# Editing a minibinder against a Bacillales response regulator

The target is a response regulator from Bacillales, possibly a single domain of the full protein. The binding site spans several strands and their adjoining loops, and mixes aromatic, aliphatic and charged side chains.

Target sequence: MNLTIKSNKLVIIKRDRILFIPLNEIFNFERFNQKTYIQTYNEEIHIRDSLKYLETILPEQFKRTHRSFIINTEHVRELKVLNNNTYEAFLPGDNQALVNRELIKLVL

Starting binder, 83 residues: DERLEKIFKAYKAGANAISKAHEAAEKEVEKAKASGKYSPEEIKSKRKAVNKVHRSLRKGLIVAYDLLAGPSYMEDPDELQQQ

In silico complex, binder last:
Amino acid sequence: MNLTIKSNKLVIIKRDRILFIPLNEIFNFERFNQKTYIQTYNEEIHIRDSLKYLETILPEQFKRTHRSFIINTEHVRELKVLNNNTYEAFLPGDNQALVNRELIKLVL
Amino acid sequence: DERLEKIFKAYKAGANAISKAHEAAEKEVEKAKASGKYSPEEIKSKRKAVNKVHRSLRKGLIVAYDLLAGPSYMEDPDELQQQ
């Protein structure tokens, strides 16, 4: 699946459609079981591209905060302690992402 | 480490089970859409609910794996799943 950034939009080329998603409408990316789930204002979208690849193309407000998450730091509403090593980041739409304690500075 | 391999195999089995359940739920939403009984808004609501449950299950398994294997261990889920 082809993935690029143009004019502050994430452009996702699928077999039957092309999605143009404004970066400010993206809350986070979550990696699970060989798929990446994108939480947006309108819908959850999934792609096969890795978080490692996404790190190479996403602008600086997007931070890899956990092995399974990239978050848009501009949308973080609250950070709460989950356990000794991890915070939960609360994002709009009841979206939650994980932040390693060692990486909290990336969000602050 | 043999302990970490066992933990990762259990994680993979759980992840696969969660993905299979989600695929089944998605198929039920597609059946509902094809039935013609529901408005586009009702189908969107059903899909959103299915995705919310799936997201909760994914987060639960990810947190469990962090607690057992350490959150900073293995920085690429794709590399972990290749084992």

The binder's first helix meets target F32 and N33, its second runs across the strands, and the following loop and short third helix lie near target R67 and R31. All structures are predicted, and every binding outcome is inferred from them without measurement. Each variant is made from the parent, the best design so far, and compared with it.

## 1. Positions 77 and 78

The variant with P to T at position 77 and D to K at position 78 is expected to bind on par with the parent. Binder T77 packs against target R67, while K78 gives up the salt bridge to target R31, which therefore seems dispensable here. The parent stays.

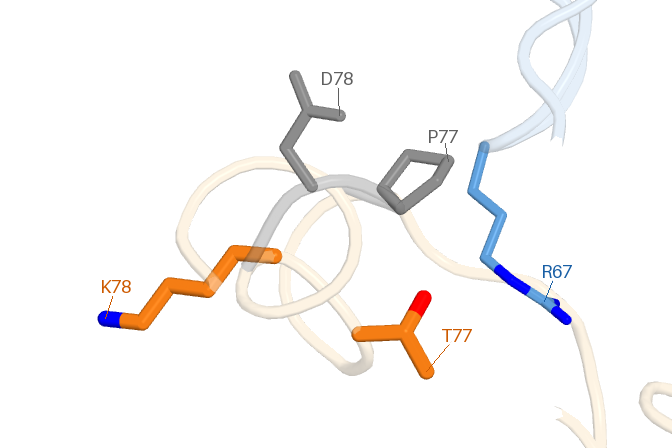
Edits at positions 77 and 78 near target R67, with the old binder overlaid on the new pose, old side chains gray, new ones orange and target residues blue. Throughout, dashed lines are the polar contacts of just the one model drawn; some don't hold up in repeat predictions, and the text doesn't count them.

## 2. Positions 5, 59 and 74

With E to K at position 5, K to L at position 59 and M to L at position 74, the design behaves as an improved binder in the model. Position 59, in the second helix, trades a salt bridge to target E88 and a hydrogen bond to Q96 for packing against target F69 and L98. Binder I62 also reaches F69.

Covering this hydrophobic patch is the likeliest source of the gain, since binder K5 and L74 make no steady contact, but no edit is isolated. All three carry forward into the new parent.

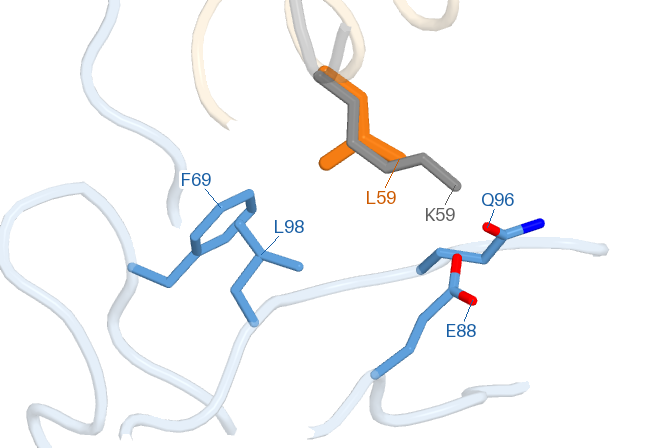
K to L at position 59, with target F69, E88, Q96 and L98.

## 3. Positions 59 and 66

For L to V at position 59 and D to Q at position 66, predicted binding deteriorates. The shorter valine only grazes target F69 and loses L98. Binder Q66 hydrogen bonds to target H66, T86 and N100 but, being neutral, forfeits the salt bridge to R67. Either loss could be responsible.

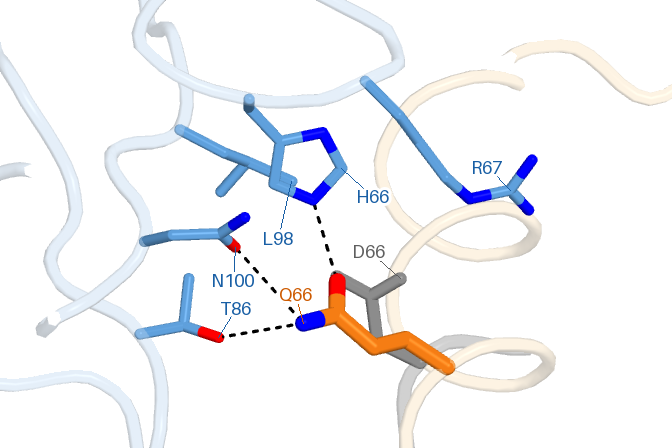
D to Q at position 66, with target H66, R67, T86 and N100.

## 4. Positions 12, 16 and 65

Following K to R at position 12, N to T at position 16 and Y to W at position 65, the binder is expected to bind more weakly. Binder R12 keeps a hydrogen bond to target N33, and W65 still rests on target R67. T16 loses its bond to N33, although that need not be the cause.

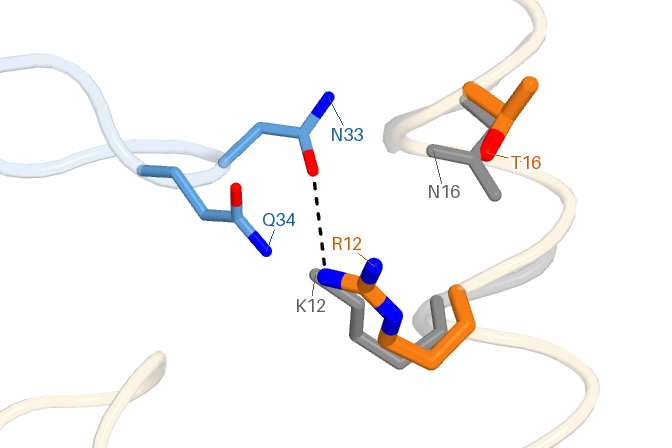
Edits at positions 12 and 16, with target N33 and Q34.

## 5. Positions 75 and 81

E to M at position 75 and Q to A at position 81 are predicted to leave binding level with the parent's. The original side chains only brush target R67 and Q34, respectively, so there is little to lose. Neither edit is kept.

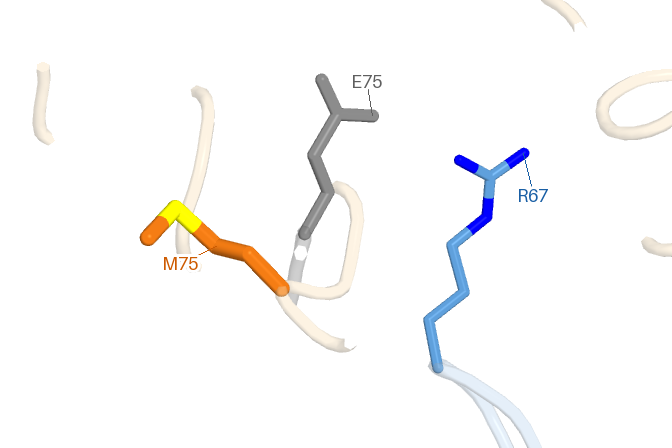
E to M at position 75, near target R67.

## 6. Positions 19, 75 and 81

Combining S to T at position 19 with E to M at position 75 and Q to A at position 81 gives a binder modelled as equivalent to the parent. Only position 19 differs from the previous variant. Threonine retains a hydroxyl and the hydrogen bond to target N33, and appears tolerated. The parent is unchanged.

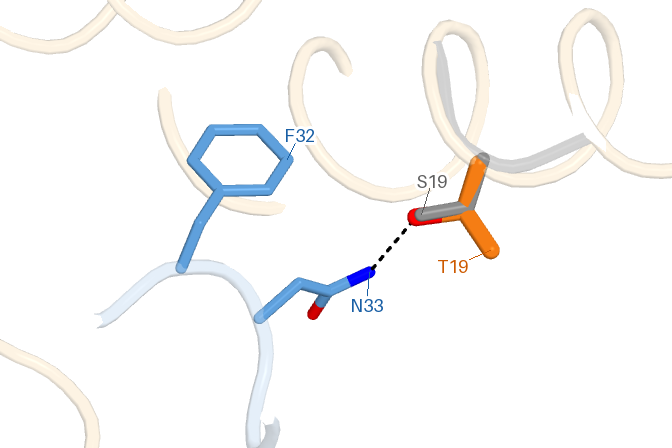
S to T at position 19, with target F32 and N33.

## 7. Positions 16, 58 and 67

With N to K at position 16, R to K at position 58 and L to I at position 67, computed binding holds steady. Binder K58 loses target Y37 and E44 but keeps the E30 salt bridge and F32 packing, perhaps the core of this position's role. Binder I67 eases away from target N83. K16 drops the bond to target N33, so that loss alone is a poor explanation for variant 4. The parent stays.

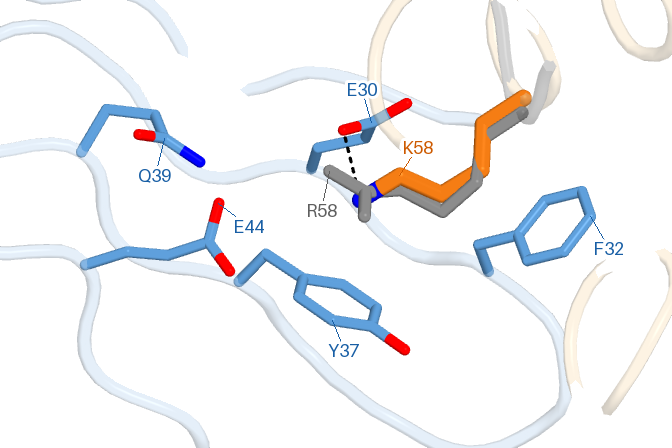
R to K at position 58, with target E30, F32, Y37 and E44.

## 8. Positions 59 and 66

After L to A at position 59 and D to E at position 66, the predicted hold on the target weakens. Alanine cannot reach target F69 or L98. Binder E66 keeps its charge and the bond to target H66, yet loses the R67 salt bridge, suggesting that length matters too. As in variant 3, the two effects cannot be separated.

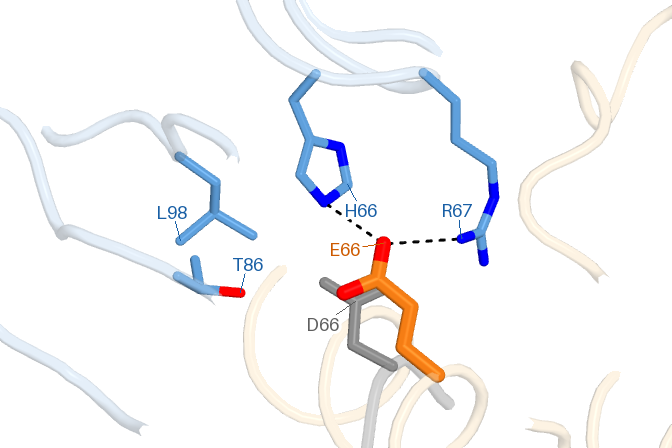
D to E at position 66, with target H66 and R67.

## 9. Positions 15, 58 and 61

The variant with A to P at position 15, R to N at position 58 and L to A at position 61 is predicted to bind more weakly than the parent. Binder N58 hydrogen bonds to target E30 but cannot form the salt bridges to E30 and E44. Binder P15 and A61 keep their contact partners, although proline may strain the first helix and alanine offers target F32 less surface.

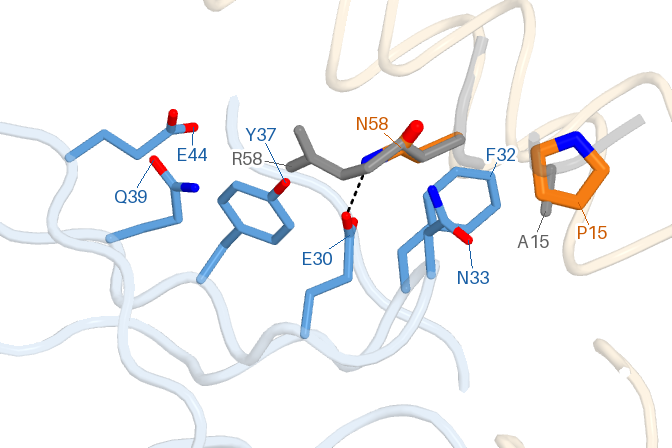
Edits at positions 15 and 58, with target E30, F32, N33 and E44.

## 10. Positions 58, 65 and 77

R to W at position 58, Y to W at position 65 and P to D at position 77 yield a compromised binder in the model. Binder W58 lies against target F32 and N33, leaving the acidic E30 and E44 without its positive charge, a plausible cost. Contacts at positions 65 and 77 are essentially unchanged.

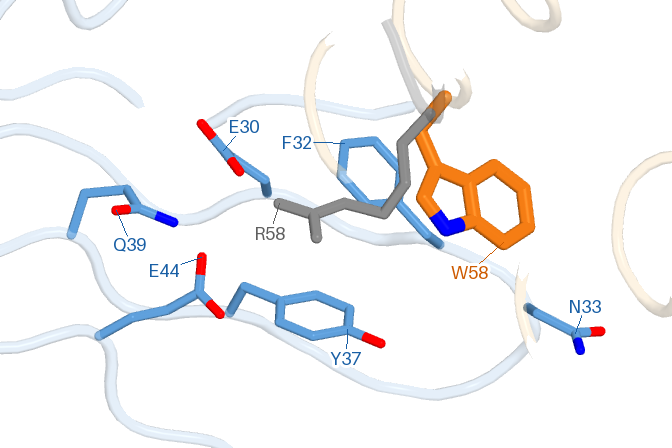
R to W at position 58, with target E30, F32, N33 and E44.

## 11. Positions 75 and 76

For E to F at position 75 and D to P at position 76, predicted binding is about the same. In the binder's loop, F75 packs against target R67, while P76 loses marginal contact with target R31 and R64. The added packing brings no evident net benefit, and the parent stays.

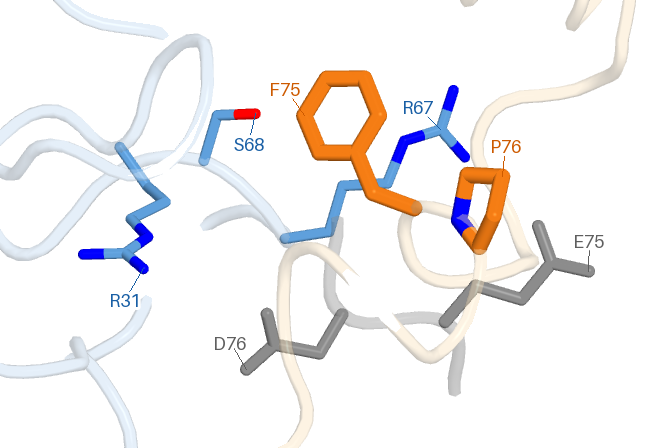
Edits at positions 75 and 76 near target R31 and R67, with the old binder overlaid on the new pose.

## 12. Positions 15, 61 and 73

Following A to L at position 15, L to Y at position 61 and Y to R at position 73, the design is expected to bind less strongly. The larger binder L15 and Y61 both still meet target F32 and may crowd it, and L15 loses the backbone hydrogen bond to target N33. Position 73 also stops packing on target L103.

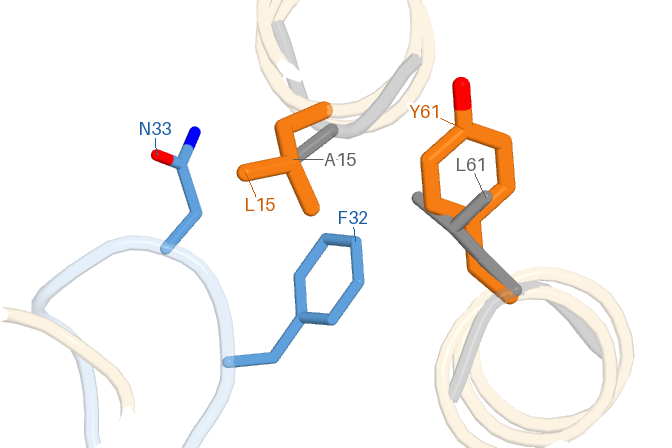
Edits at positions 15 and 61, with target F32 and N33.

## 13. Positions 5 and 75

The variant with K to E at position 5 and E to R at position 75 is expected to match the parent. Binder position 5 stays off the interface, and R75 only skims target R67. Reversing the earlier edit at position 5 without apparent cost suggests it contributed little to variant 2. Neither edit is kept.

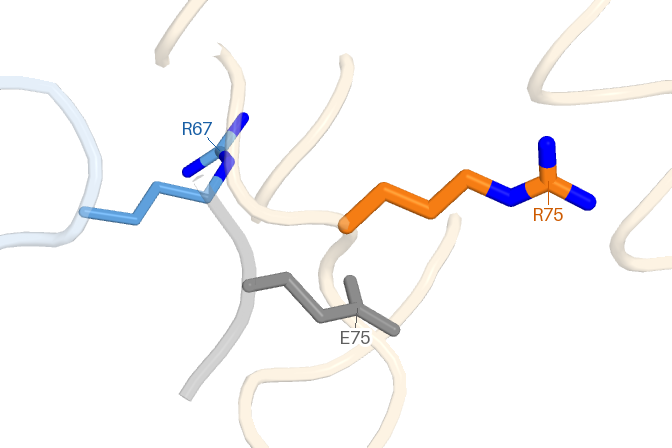
E to R at position 75, near target R67.

## 14. Positions 15, 19 and 67

With A to P at position 15, S to D at position 19 and L to E at position 67, the design is modelled as a poorer binder. Binder D19 still bonds to target N33, and E67 replaces packing on target N83 with a hydrogen bond. N33 loses its bonds to binder K12 and the position 15 backbone, possibly because proline disturbs the helix.

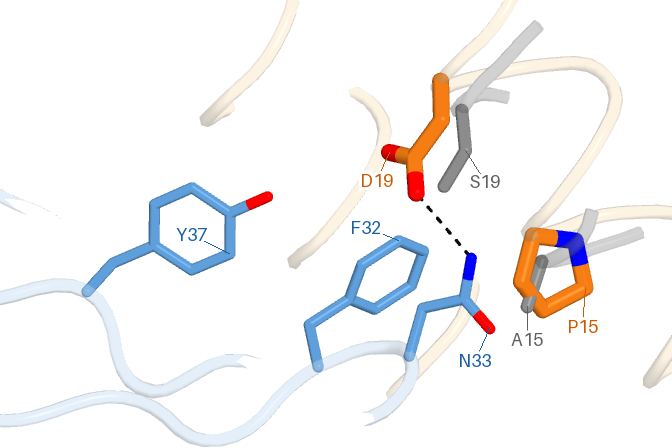
Edits at positions 15 and 19, with target F32 and N33.

## 15. Positions 58, 76 and 78

For R to W at position 58, D to Y at position 76 and D to Q at position 78, computed binding declines. Binder W58 packs on target E30 and F32 without salt bridges, while Y76 and Q78 make no steady contact. Binder R55 takes over the pairing with E30, but I62 loses target E30, S68 and F69. Tryptophan may be displacing this neighbor.

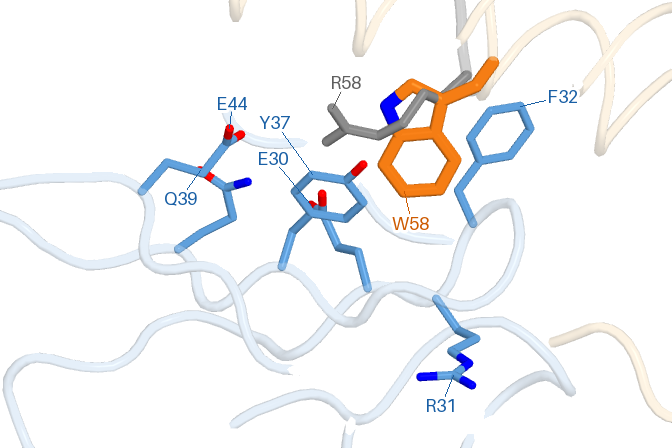
R to W at position 58, with target E30, F32, Y37 and E44.

## 16. Positions 13 and 76

Following A to P at position 13 and D to T at position 76, the binder is predicted to bind more strongly. Binder T76 packs against target R31, and L74 gains a backbone hydrogen bond to target R64, suggesting a better seated loop. That bond also appears in variant 5, however, and P13 makes no steady contact, so the contacts explain the gain only partly. Both edits carry forward into the new parent.

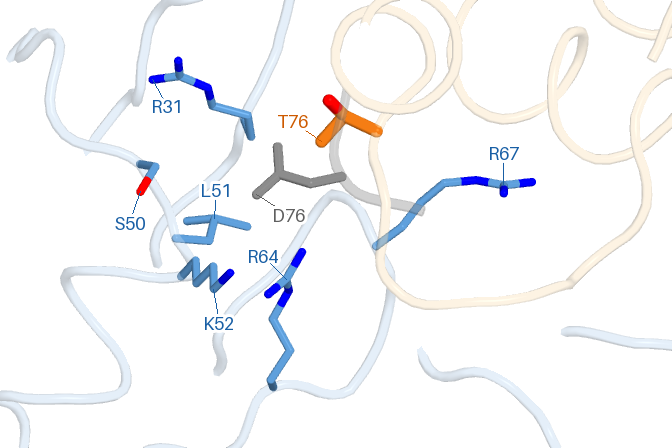
D to T at position 76, with target R31, R64 and R67.

## 17. Positions 59 and 76

L to F at position 59 and T to D at position 76 are expected to weaken binding relative to the parent. Binder F59 extends its packing from target F69 and L98 to E88, Q96 and A97, and D76 forms a salt bridge with target R31. These added contacts do not explain the decline. The ring may fit less well than leucine, or losing threonine may undo the preceding gain.

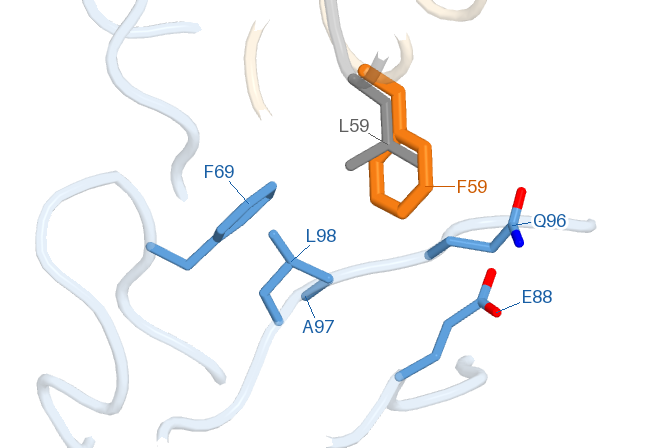
L to F at position 59, with target F69, E88, Q96, A97 and L98.

## 18. Positions 18 and 19

I to W at position 18 and S to L at position 19 produce a severely compromised binder in the model. Binder W18 loses contact with target F32. L19 cannot hydrogen bond through its side chain and packs on target K35 instead of bonding to N33. Together these bulkier residues probably unseat the first helix.

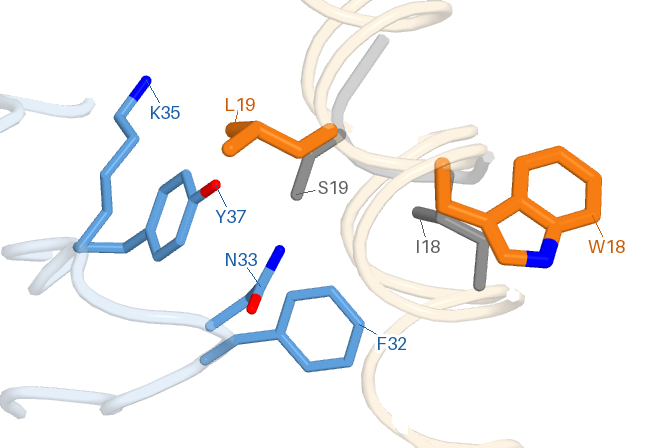
Edits at positions 18 and 19, with target F32, N33 and K35.

## 19. Positions 62 and 65

With I to Y at position 62 and Y to W at position 65, predicted binding deteriorates sharply. Binder Y62 adds hydrogen bonds to target E30 and the R31 backbone and reaches target L98. However, binder R58 no longer packs on E30, and V63 loses target L82, which suggests crowding at the center of the site. Binder W65 still rests on target R67, but it occurs only in variants predicted to be weaker and may share the cost.

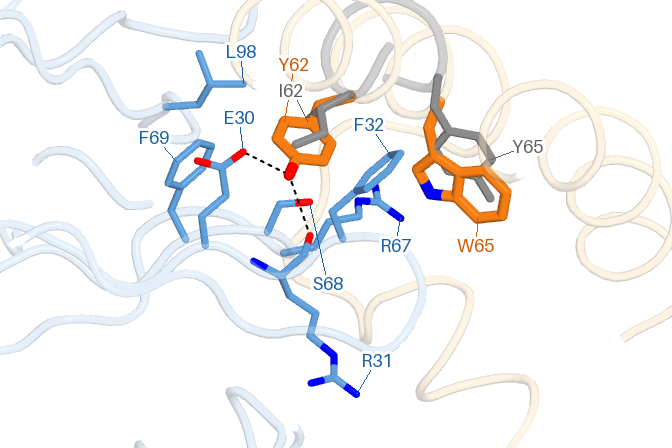
Edits at positions 62 and 65, with target E30, R31, F32, R67 and L98.

## The final design

Variant 16 is the best overall, with a confidently modelled interface and far better predicted binding than the starting design. It carries E to K at position 5, A to P at position 13, K to L at position 59, M to L at position 74 and D to T at position 76.

Final sequence: DERLKKIFKAYKPGANAISKAHEAAEKEVEKAKASGKYSPEEIKSKRKAVNKVHRSLRLGLIVAYDLLAGPSYLETPDELQQQ

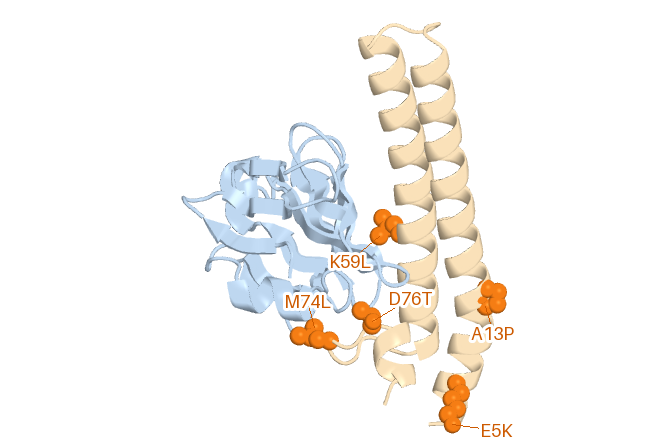
The final complex, with the target pale blue, the binder pale orange and side chains that differ from the start as orange spheres.

## What the predictions favor

Because the edits come in groups, these preferences are inferences. In the binder's second helix, the predictions favor medium-sized aliphatic residues: L59 on target F69 and L98, I62 between target F32 and F69, and L61 on F32. Position 58 favors a long, positive side chain that pairs with target E30, and position 66 a short acid that meets target H66 and R67.

In the first helix, they favor compact A15 and I18 against target F32, with serine or threonine at position 19 bonding to target N33. In the loop, they favor T76 against target R31, together with the non-contacting P13 that accompanies it. Binder positions 5, 75 and 81 appear permissive.

The predictions argue against shrinking position 59, removing the charge at 58, proline at 15, tryptophan at 65, and added bulk at 15, 18, 61 or 62. Extra contacts alone are a poor guide, as this site appears to prefer side chains that fit without displacing their neighbors.